Target, a DUF2508 domain-containing protein from Bacillaceae: MFFRKKKRLRNEFNESLMEELEQLKWNWHNQKSLLEKSVDPSEEVIAQARLAEVKYFYLFREVKRRNVRLKR

Starting binder, a nanobody (VHH): QWQLVESGGGLVQAGGSLRLSCTASGFFPKIVIPGWYRQTAGNEREWVAFIPYFGSTIYADSVKGRFTISRDNAKNTVYLQMNSLKPEDTAVYYCAAESFNDGGDFIYWGQGTPVTVSS

This is the structural model for those sequences.
Amino acid sequence: MFFRKKKRLRNEFNESLMEELEQLKWNWHNQKSLLEKSVDPSEEVIAQARLAEVKYFYLFREVKRRNVRLKR
Amino acid sequence: QWQLVESGGGLVQAGGSLRLSCTASGFFPKIVIPGWYRQTAGNEREWVAFIPYFGSTIYADSVKGRFTISRDNAKNTVYLQMNSLKPEDTAVYYCAAESFNDGGDFIYWGQGTPVTVSS
Repeated sequence: MFFRKKKRLRNEFNESLMEELEQLKWNWHNQKSLLEKSVDPSEEVIAQARLAEVKYFYLFREVKRRNVRLKR
Repeated sequence: QWQLVESGGGLVQAGGSLRLSCTASGFFPKIVIPGWYRQTAGNEREWVAFIPYFGSTIYADSVKGRFTISRDNAKNTVYLQMNSLKPEDTAVYYCAAESFNDGGDFIYWGQGTPVTVSS
């Protein structure tokens, strides 16, 4: 069970942000892989892959802005 | 094997423009995201722009609306068009290719190209 630290709520937020980023990264990789394996992908397959990329890099930009606070 | 080579830096007056180029000598893996960083004296490198796989470009707030990242896949080259330059844009600009692989993230760096914006 994951224990909440009372030192800093910011640290808990940053950890949650990193977990979300990893989930979006995985989804983006999967969608990109599906697209690359397709010979003639549908517009929906392309759109899902682009959406996954947009979501990931939008959050990535926020992480880069906070880079010092999310060091692992 | 392969490396990143930047060009296009120099001295320019405030309000001016420059276009930086970054050419890879080899094939980029599909997972690698090209981008630009810059470094001012006494500071760490900061990201400027990325051009992800599907072209969902992202920019640091300080350059948004003035800088445009683009890519020419036929030439294996990434560009940074810098318009409305300000003295605070003075830095060494580094081309970067950032990996987002499962085994960990790493960044391939170019040598850097200095840009000086005079008032």

The site lay on the target's helices. It combined aromatic residues, notably Trp28, Tyr56, Phe57 and Phe60, with charged ones such as Lys25, Lys32, Glu53 and Arg61. The binder met it with its framework and all three complementarity-determining loops, CDR1 to CDR3. Residues are numbered sequentially along each chain, not by an antibody scheme.

All structures and binding effects described here were inferred by computation, not observed. Each step was compared with the baseline, the best design up to that point.

## Step 1: Phe54 to Leu

In the binder's CDR2, Phe54 lay against target Leu35, Ala49, Arg50 and Glu53, with a backbone hydrogen bond to Glu53. For its replacement by Leu, the predicted verdict on binding was unfavorable, and the baseline stood. The variant could not be placed reliably, but the smaller Leu may have filled the ring's space poorly.

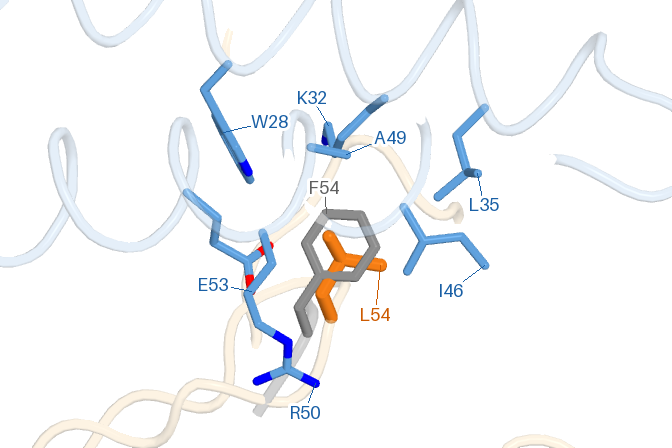
Phe54 to Leu (old side chain gray, new orange), with target residues in blue, including Leu35, Ala49 and Arg50. In every panel, a dashed line is a polar contact in that particular model; a bond that most other predictions lack is treated as absent in the text.

## Step 2: Phe54 to Lys, Ser56 to Met, Phe100 to His, Asp102 to Met

Phe54 and Ser56 both hydrogen-bonded to target Glu53. In CDR3, Phe100 rested on target Tyr56, Phe57 and Phe60, while Asp102 grazed target Trp26. Under these replacements, predicted affinity moved downward, and none was kept. No dependable structure emerged, though Lys54 might have been ill suited beside the target's positive Arg50.

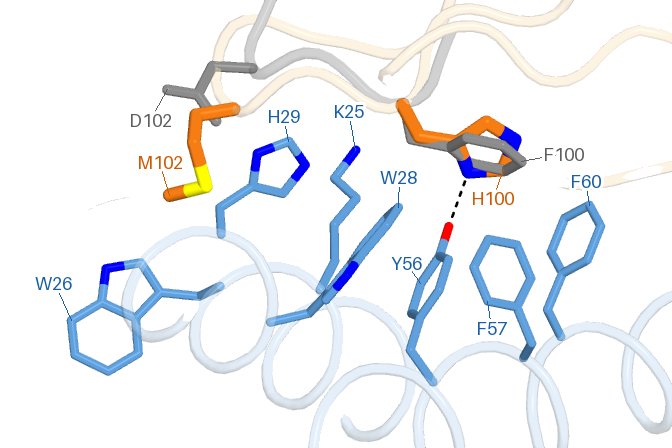
Phe100 to His and Asp102 to Met, with target Trp26, Tyr56, Phe57 and Phe60.

## Step 3: Phe54 to Ile

Ile replaced the ring that lay on target Leu35, Ala49 and Arg50. If tested, this variant was expected to come out behind the baseline, so Phe stayed. Its geometry was uncertain, but together with the Leu result it suggested that hydrophobicity alone was not enough here.

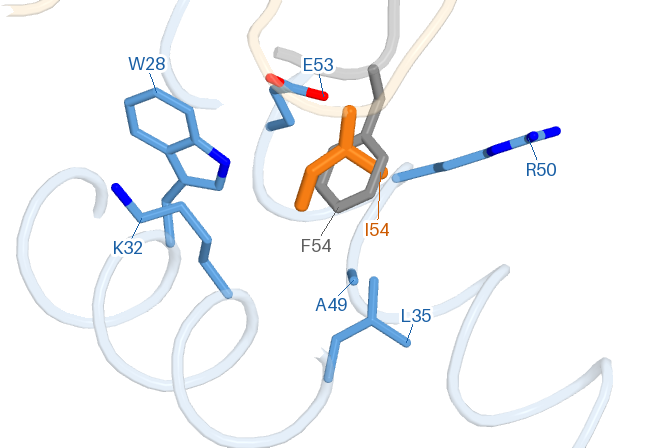
Phe54 to Ile, with target Leu35, Ala49, Arg50 and Glu53.

## Step 4: Lys30 to Trp, Phe50 to Glu, Tyr53 to His, Tyr59 to Asn

Lys30 in CDR1 contacted target Lys32 and Glu36. In CDR2, Phe50 leaned on target Phe60, Tyr53 met target Lys32 and Glu53, and Tyr59 brushed target Arg61. The computed change in binding was a decrease, and the set was dropped. No trustworthy pose showed why, although putting charged Glu against a nonpolar ring was a plausible cost.

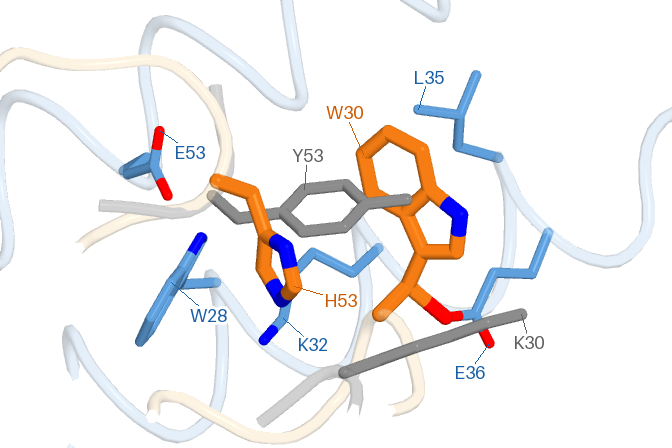
Lys30 to Trp and Tyr53 to His, with target Lys32, Glu36 and Glu53.

## Step 5: Ser56 to Arg, Tyr59 to Ser

Ser56 hydrogen-bonded to target Glu53, and Tyr59 scarcely reached target Arg61. Binding after these replacements was tentatively predicted to be reduced, leaving the baseline in place. Arg can pair with Glu, but there was no reliable model to show such a pair or to explain the loss.

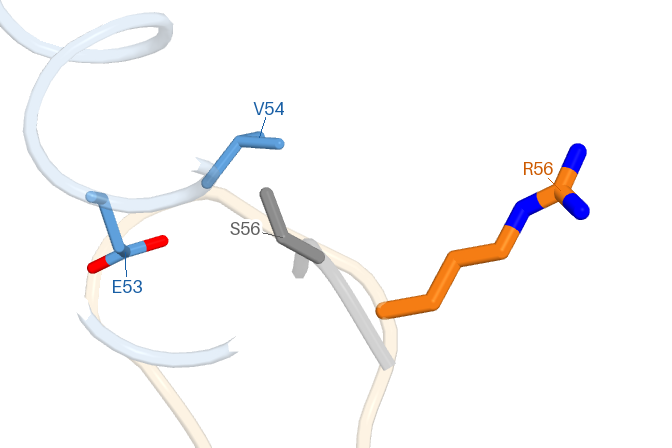
Ser56 to Arg, with target Glu53 and Val54.

## Step 6: Ile31 to Asn, Ser56 to Phe

Ile31 in CDR1 lightly touched target His29 and Lys32, while Ser56 offered its hydroxyl to target Glu53. The variant's modelled affinity probably stayed level with the baseline, and it was not adopted.

Asn31 remained peripheral. Phe56 gave up the hydrogen bond and lay against target Val54, Phe57 and Tyr58, while binder Phe100 lost contact with target Phe57 and Phe60. Gains and losses may have cancelled.

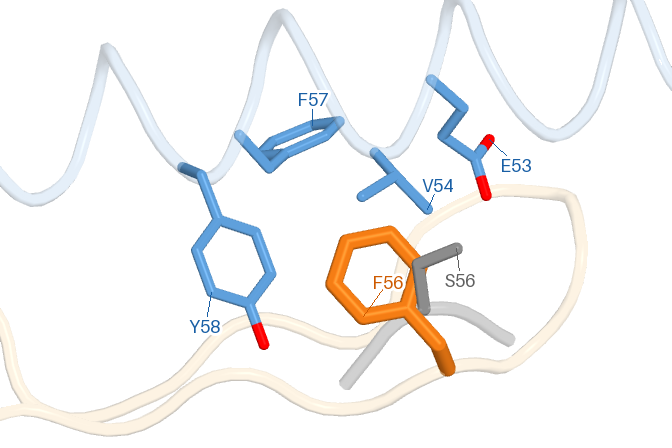
Ser56 to Phe, with target Glu53, Val54, Phe57 and Tyr58.

## Step 7: Ile58 to Arg, Phe100 to Asn, Asn101 to Val, Asp102 to Phe

Ile58 in CDR2 and Phe100 both covered target Phe57 and Phe60. Asn101 and Asp102 only skimmed target Lys25 and Trp26, respectively. The computed binding verdict was unfavorable, and the set was discarded. The arrangement was unresolved, but polar Arg and Asn may have matched the aromatic patch poorly.

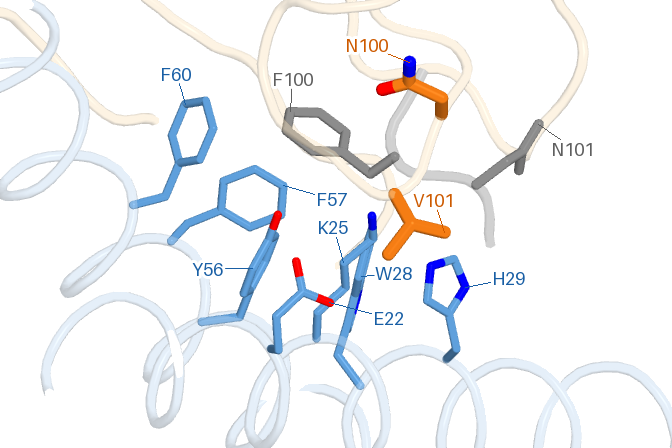
Phe100 to Asn and Asn101 to Val, overlaid on the earlier pose, with target Lys25, Phe57 and Phe60.

## Step 8: Phe54 to Tyr, Glu98 to Thr, Asn101 to His, Asp102 to Glu

Phe54 sat against target Leu35 and Ala49. The CDR3 residues made only glancing contacts: Glu98 with target Phe60 and Lys64, Asn101 with target Lys25, and Asp102 with target Trp26. Predicted affinity moved downward, so the baseline held. Without a credible pose, no single replacement could be blamed.

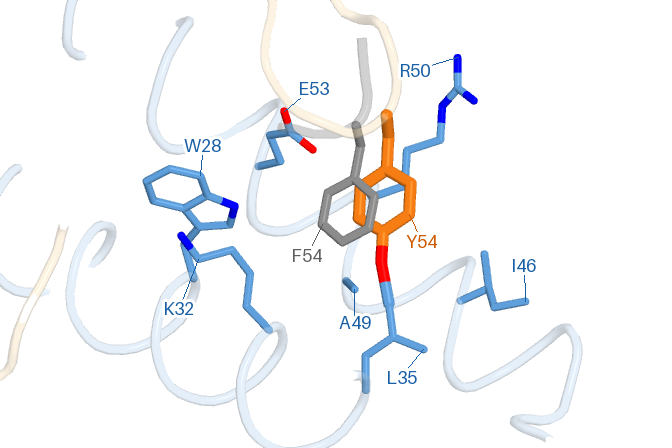
Phe54 to Tyr, with target Leu35, Ile46, Ala49 and Arg50.

## Step 9: Pro52 to Tyr, Phe54 to Asn

Pro52 in CDR2 pressed on target Glu53 and Phe57, and Phe54 occupied its patch around target Ala49. The pair was expected to finish behind the baseline in a test and was set aside. No firm placement was found; Tyr might have crowded the interface, or Asn might have left the patch uncovered.

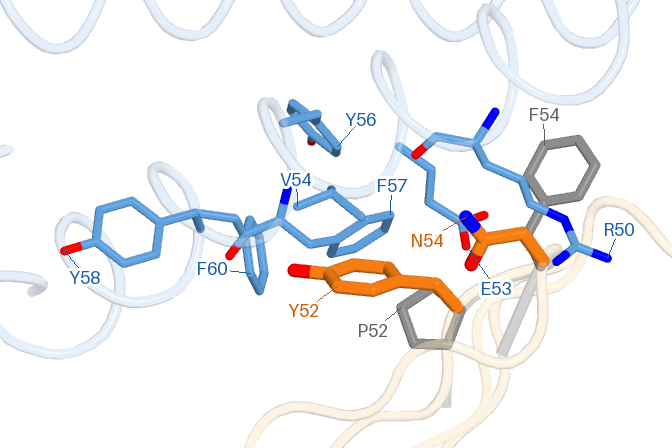
Phe54 to Asn and Pro52 to Tyr, overlaid on the earlier pose, with target Arg50, Glu53 and Phe57.

## Step 10: Phe54 to Tyr, Asp102 to Leu

The ring facing target Leu35 and Ala49 acquired a hydroxyl, and Asp102, at the edge of target Trp26, became nonpolar. The calculation returned a decrease in binding, and neither replacement was retained. The hydroxyl may have fitted badly, but the pose was uncertain and Leu102 could also have contributed.

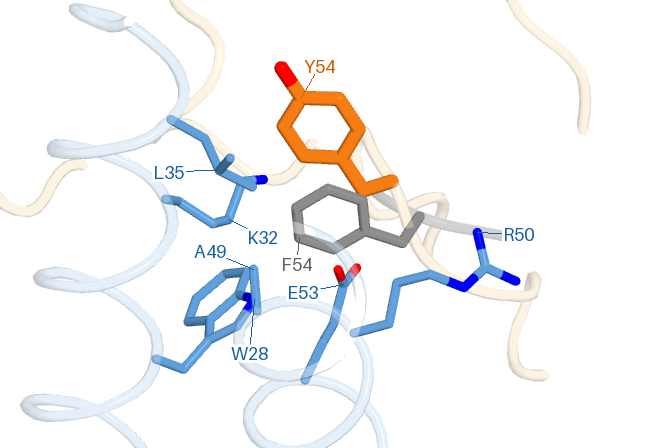
Phe54 to Tyr, with target Leu35, Ala49, Arg50 and Glu53.

## Step 11: Val32 to Asp, Ser56 to Thr, Ile58 to Val, Phe100 to Tyr

Val32 in CDR1 had no lasting target contact. Ser56 bonded to target Glu53, and Ile58 and Phe100 shared target Phe57 and Phe60. Binding was tentatively predicted to improve, and this variant became the baseline.

Asp32 formed a salt bridge with target Lys32. Thr56 kept the hydrogen bond to target Glu53, and both it and binder Gly55 added backbone bonds to that residue. Val58 met target Phe57 and Arg61, while Tyr100 lay on target His29. The added polar pairing plausibly helped, though no replacement was isolated.

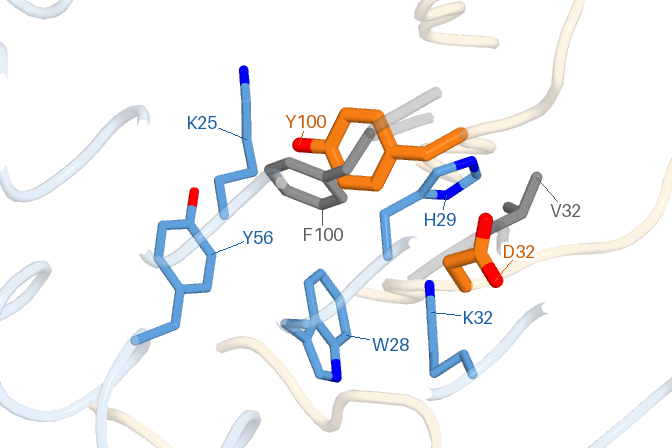
Phe100 to Tyr and Val32 to Asp, with the old binder overlaid on the new pose, beside target His29 and Lys32.

## Step 12: Lys30 to Ser, Pro52 to Gly

Lys30 now formed a salt bridge with target Glu36, and Pro52 rested on target Trp28, Glu53 and Phe57. Modelled affinity probably rose above the baseline, and both replacements were carried forward.

Ser30 made a backbone hydrogen bond to target Lys32, while Gly52 hardly touched the target. Binder Ile33, Thr56 and Val58 gained packing on target Tyr56, Phe57 and Phe60, respectively, although binder Asp32 lost its salt bridge. Flexible Gly may have let the loop settle, but its effect could not be separated from that of Ser30.

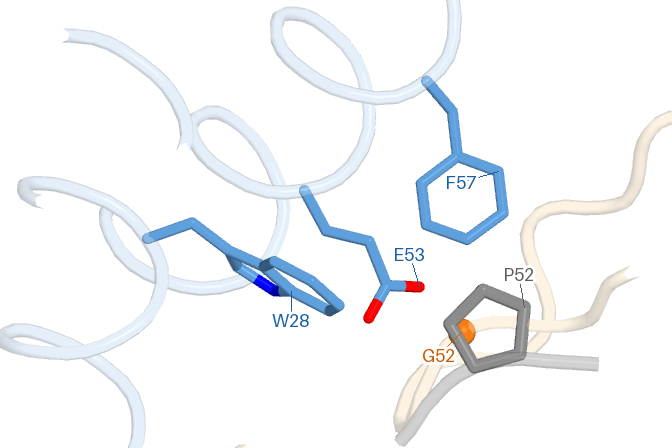
Pro52 to Gly, with target Trp28, Glu53 and Phe57.

## Step 13: Ile31 to Thr, Ile33 to Pro, Gly52 to Ala, Tyr100 to Gly

In CDR1, Ile31 lay on target His29, and Ile33 on target Trp28, Tyr56 and Phe57. Gly52 made little contact, and Tyr100 met target Lys25 and Trp26. If tested, the variant was expected to trail the baseline, so it was dropped.

Ala52 packed against target Trp28, Glu53 and Phe57, but Thr31 only grazed target Lys32, and Pro33 and Gly100 held no stable contacts. Losing two large contacting side chains likely outweighed any gain.

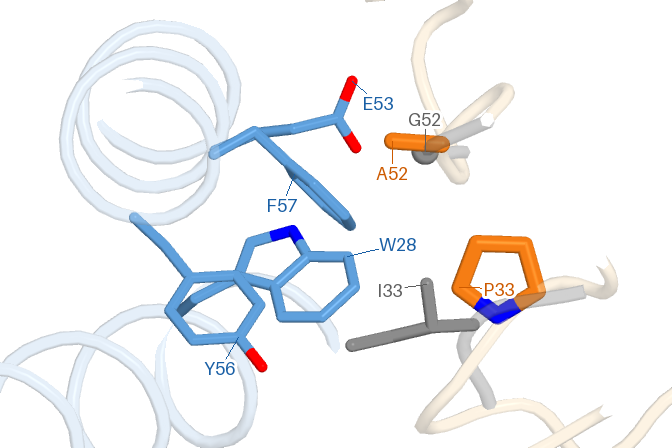
Gly52 to Ala and Ile33 to Pro, with target Trp28, Glu53, Tyr56 and Phe57.

## Step 14: Val58 to Ile

This replacement restored the original residue where Val58 touched target Phe57, Phe60 and Arg61. The computed change in binding was essentially none, and Val stayed. Ile reached the same partners, suggesting that its extra carbon added little.

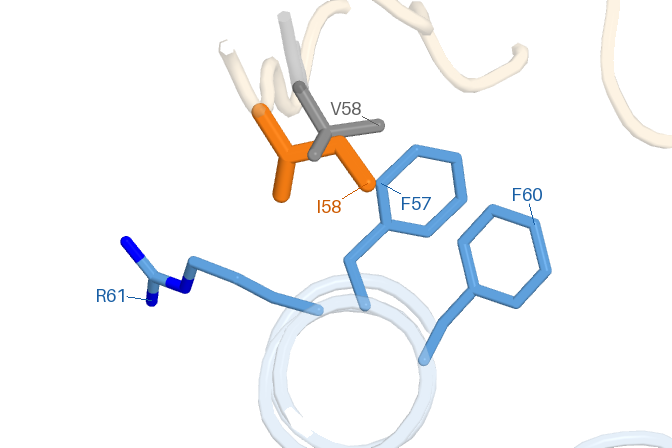
Val58 to Ile, with target Phe57, Phe60 and Arg61.

## Step 15: Ile33 to Lys

Ile33 lay among target Trp28, Tyr56 and Phe57. Binding after the replacement was provisionally predicted to improve, and Lys33 entered the baseline.

Lys33 still packed against target Trp28 and Phe57 and now hydrogen-bonded to target Tyr56. Its hydrocarbon stem apparently suited the rings while its amine supplied a polar partner. Neighboring Asp32 also gained a hydrogen bond to target His29.

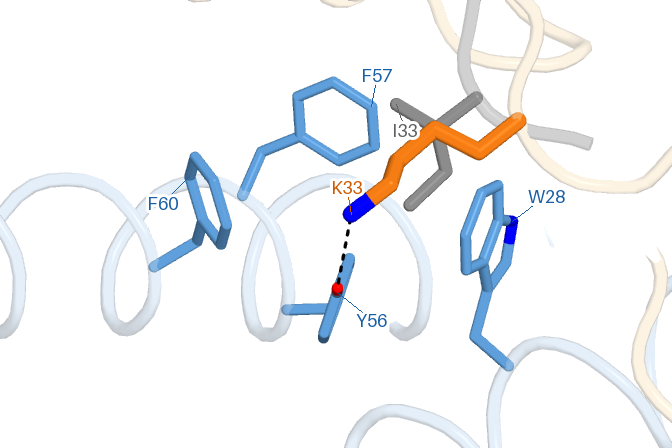
Ile33 to Lys, with target Trp28, Tyr56 and Phe57.

## Step 16: Lys33 to Ser, Asp105 to Pro

Lys33 engaged target Trp28, Tyr56 and Phe57. Asp105 in CDR3 formed a salt bridge with target Lys25, close to the target's like-charged Glu22. Modelled affinity probably sank far below the baseline, and the pair was rejected.

Ser33 reached only target Trp28, and Pro105 made no persistent contact. Binder Glu98 took up a salt bridge with target Lys25, but binder Tyr100 lost its backbone bond to target His29. The shorter side chain and the rigid, uncharged Pro could each have contributed.

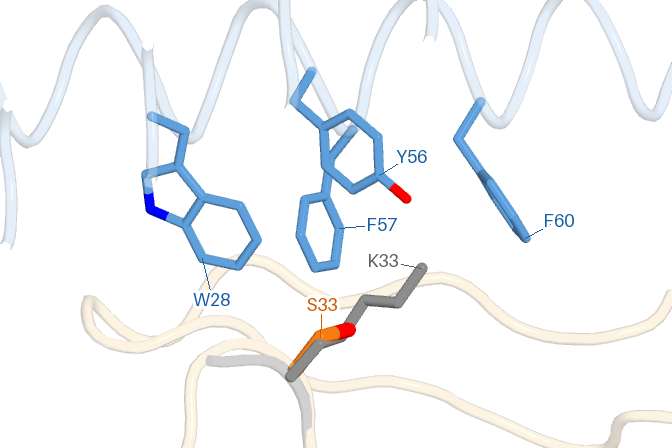
Lys33 to Ser, with target Trp28, Tyr56 and Phe57.

## What the target favored

The best design came from step 15: QWQLVESGGGLVQAGGSLRLSCTASGFFPSIDKPGWYRQTAGNEREWVAFIGYFGTTVYADSVKGRFTISRDNAKNTVYLQMNSLKPEDTAVYYCAAESYNDGGDFIYWGQGTPVTVSS

It carried Lys30 to Ser, Val32 to Asp, Ile33 to Lys, Pro52 to Gly, Ser56 to Thr, Ile58 to Val and Phe100 to Tyr. Its predicted binding was far better than that of the start, with moderate confidence in the modelled interface.

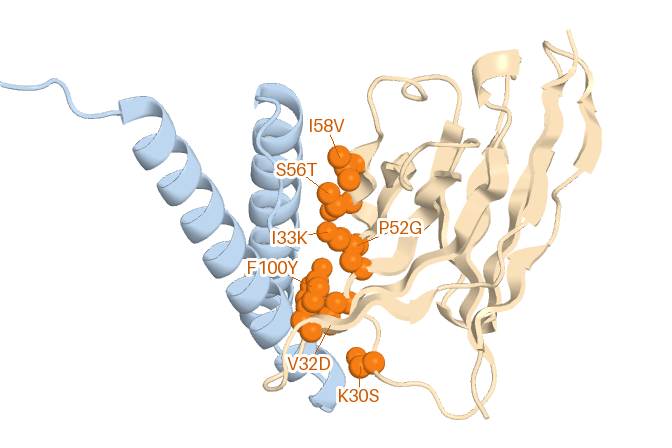
The final complex, with the target pale blue, the binder pale orange and side chains that differ from the start as orange spheres.

The predictions favored a binder that covered the target's aromatic rings while pairing with nearby polar groups. In CDR2, this meant Phe54 against target Leu35, Ala49 and Arg50, backbone bonds from residues 53 to 56 to target Glu53, and Val or Ile at 58. Binder Phe50 and framework Trp47 covered target Phe60. In CDR1, long, polar-tipped Lys33 was the only replacement to improve predicted binding on its own.

Acidic Asp32 facing target Lys32, hydroxyl-bearing Thr56, aromatic Tyr100 beside target His29, and small residues at 30 and 52 were favored as parts of groups. The predictions argued against replacing Phe54, most directly with Leu or Ile. They also disfavored combinations that shortened residue 33 while removing either the ring of Tyr100 or the salt bridge from Asp105 to target Lys25.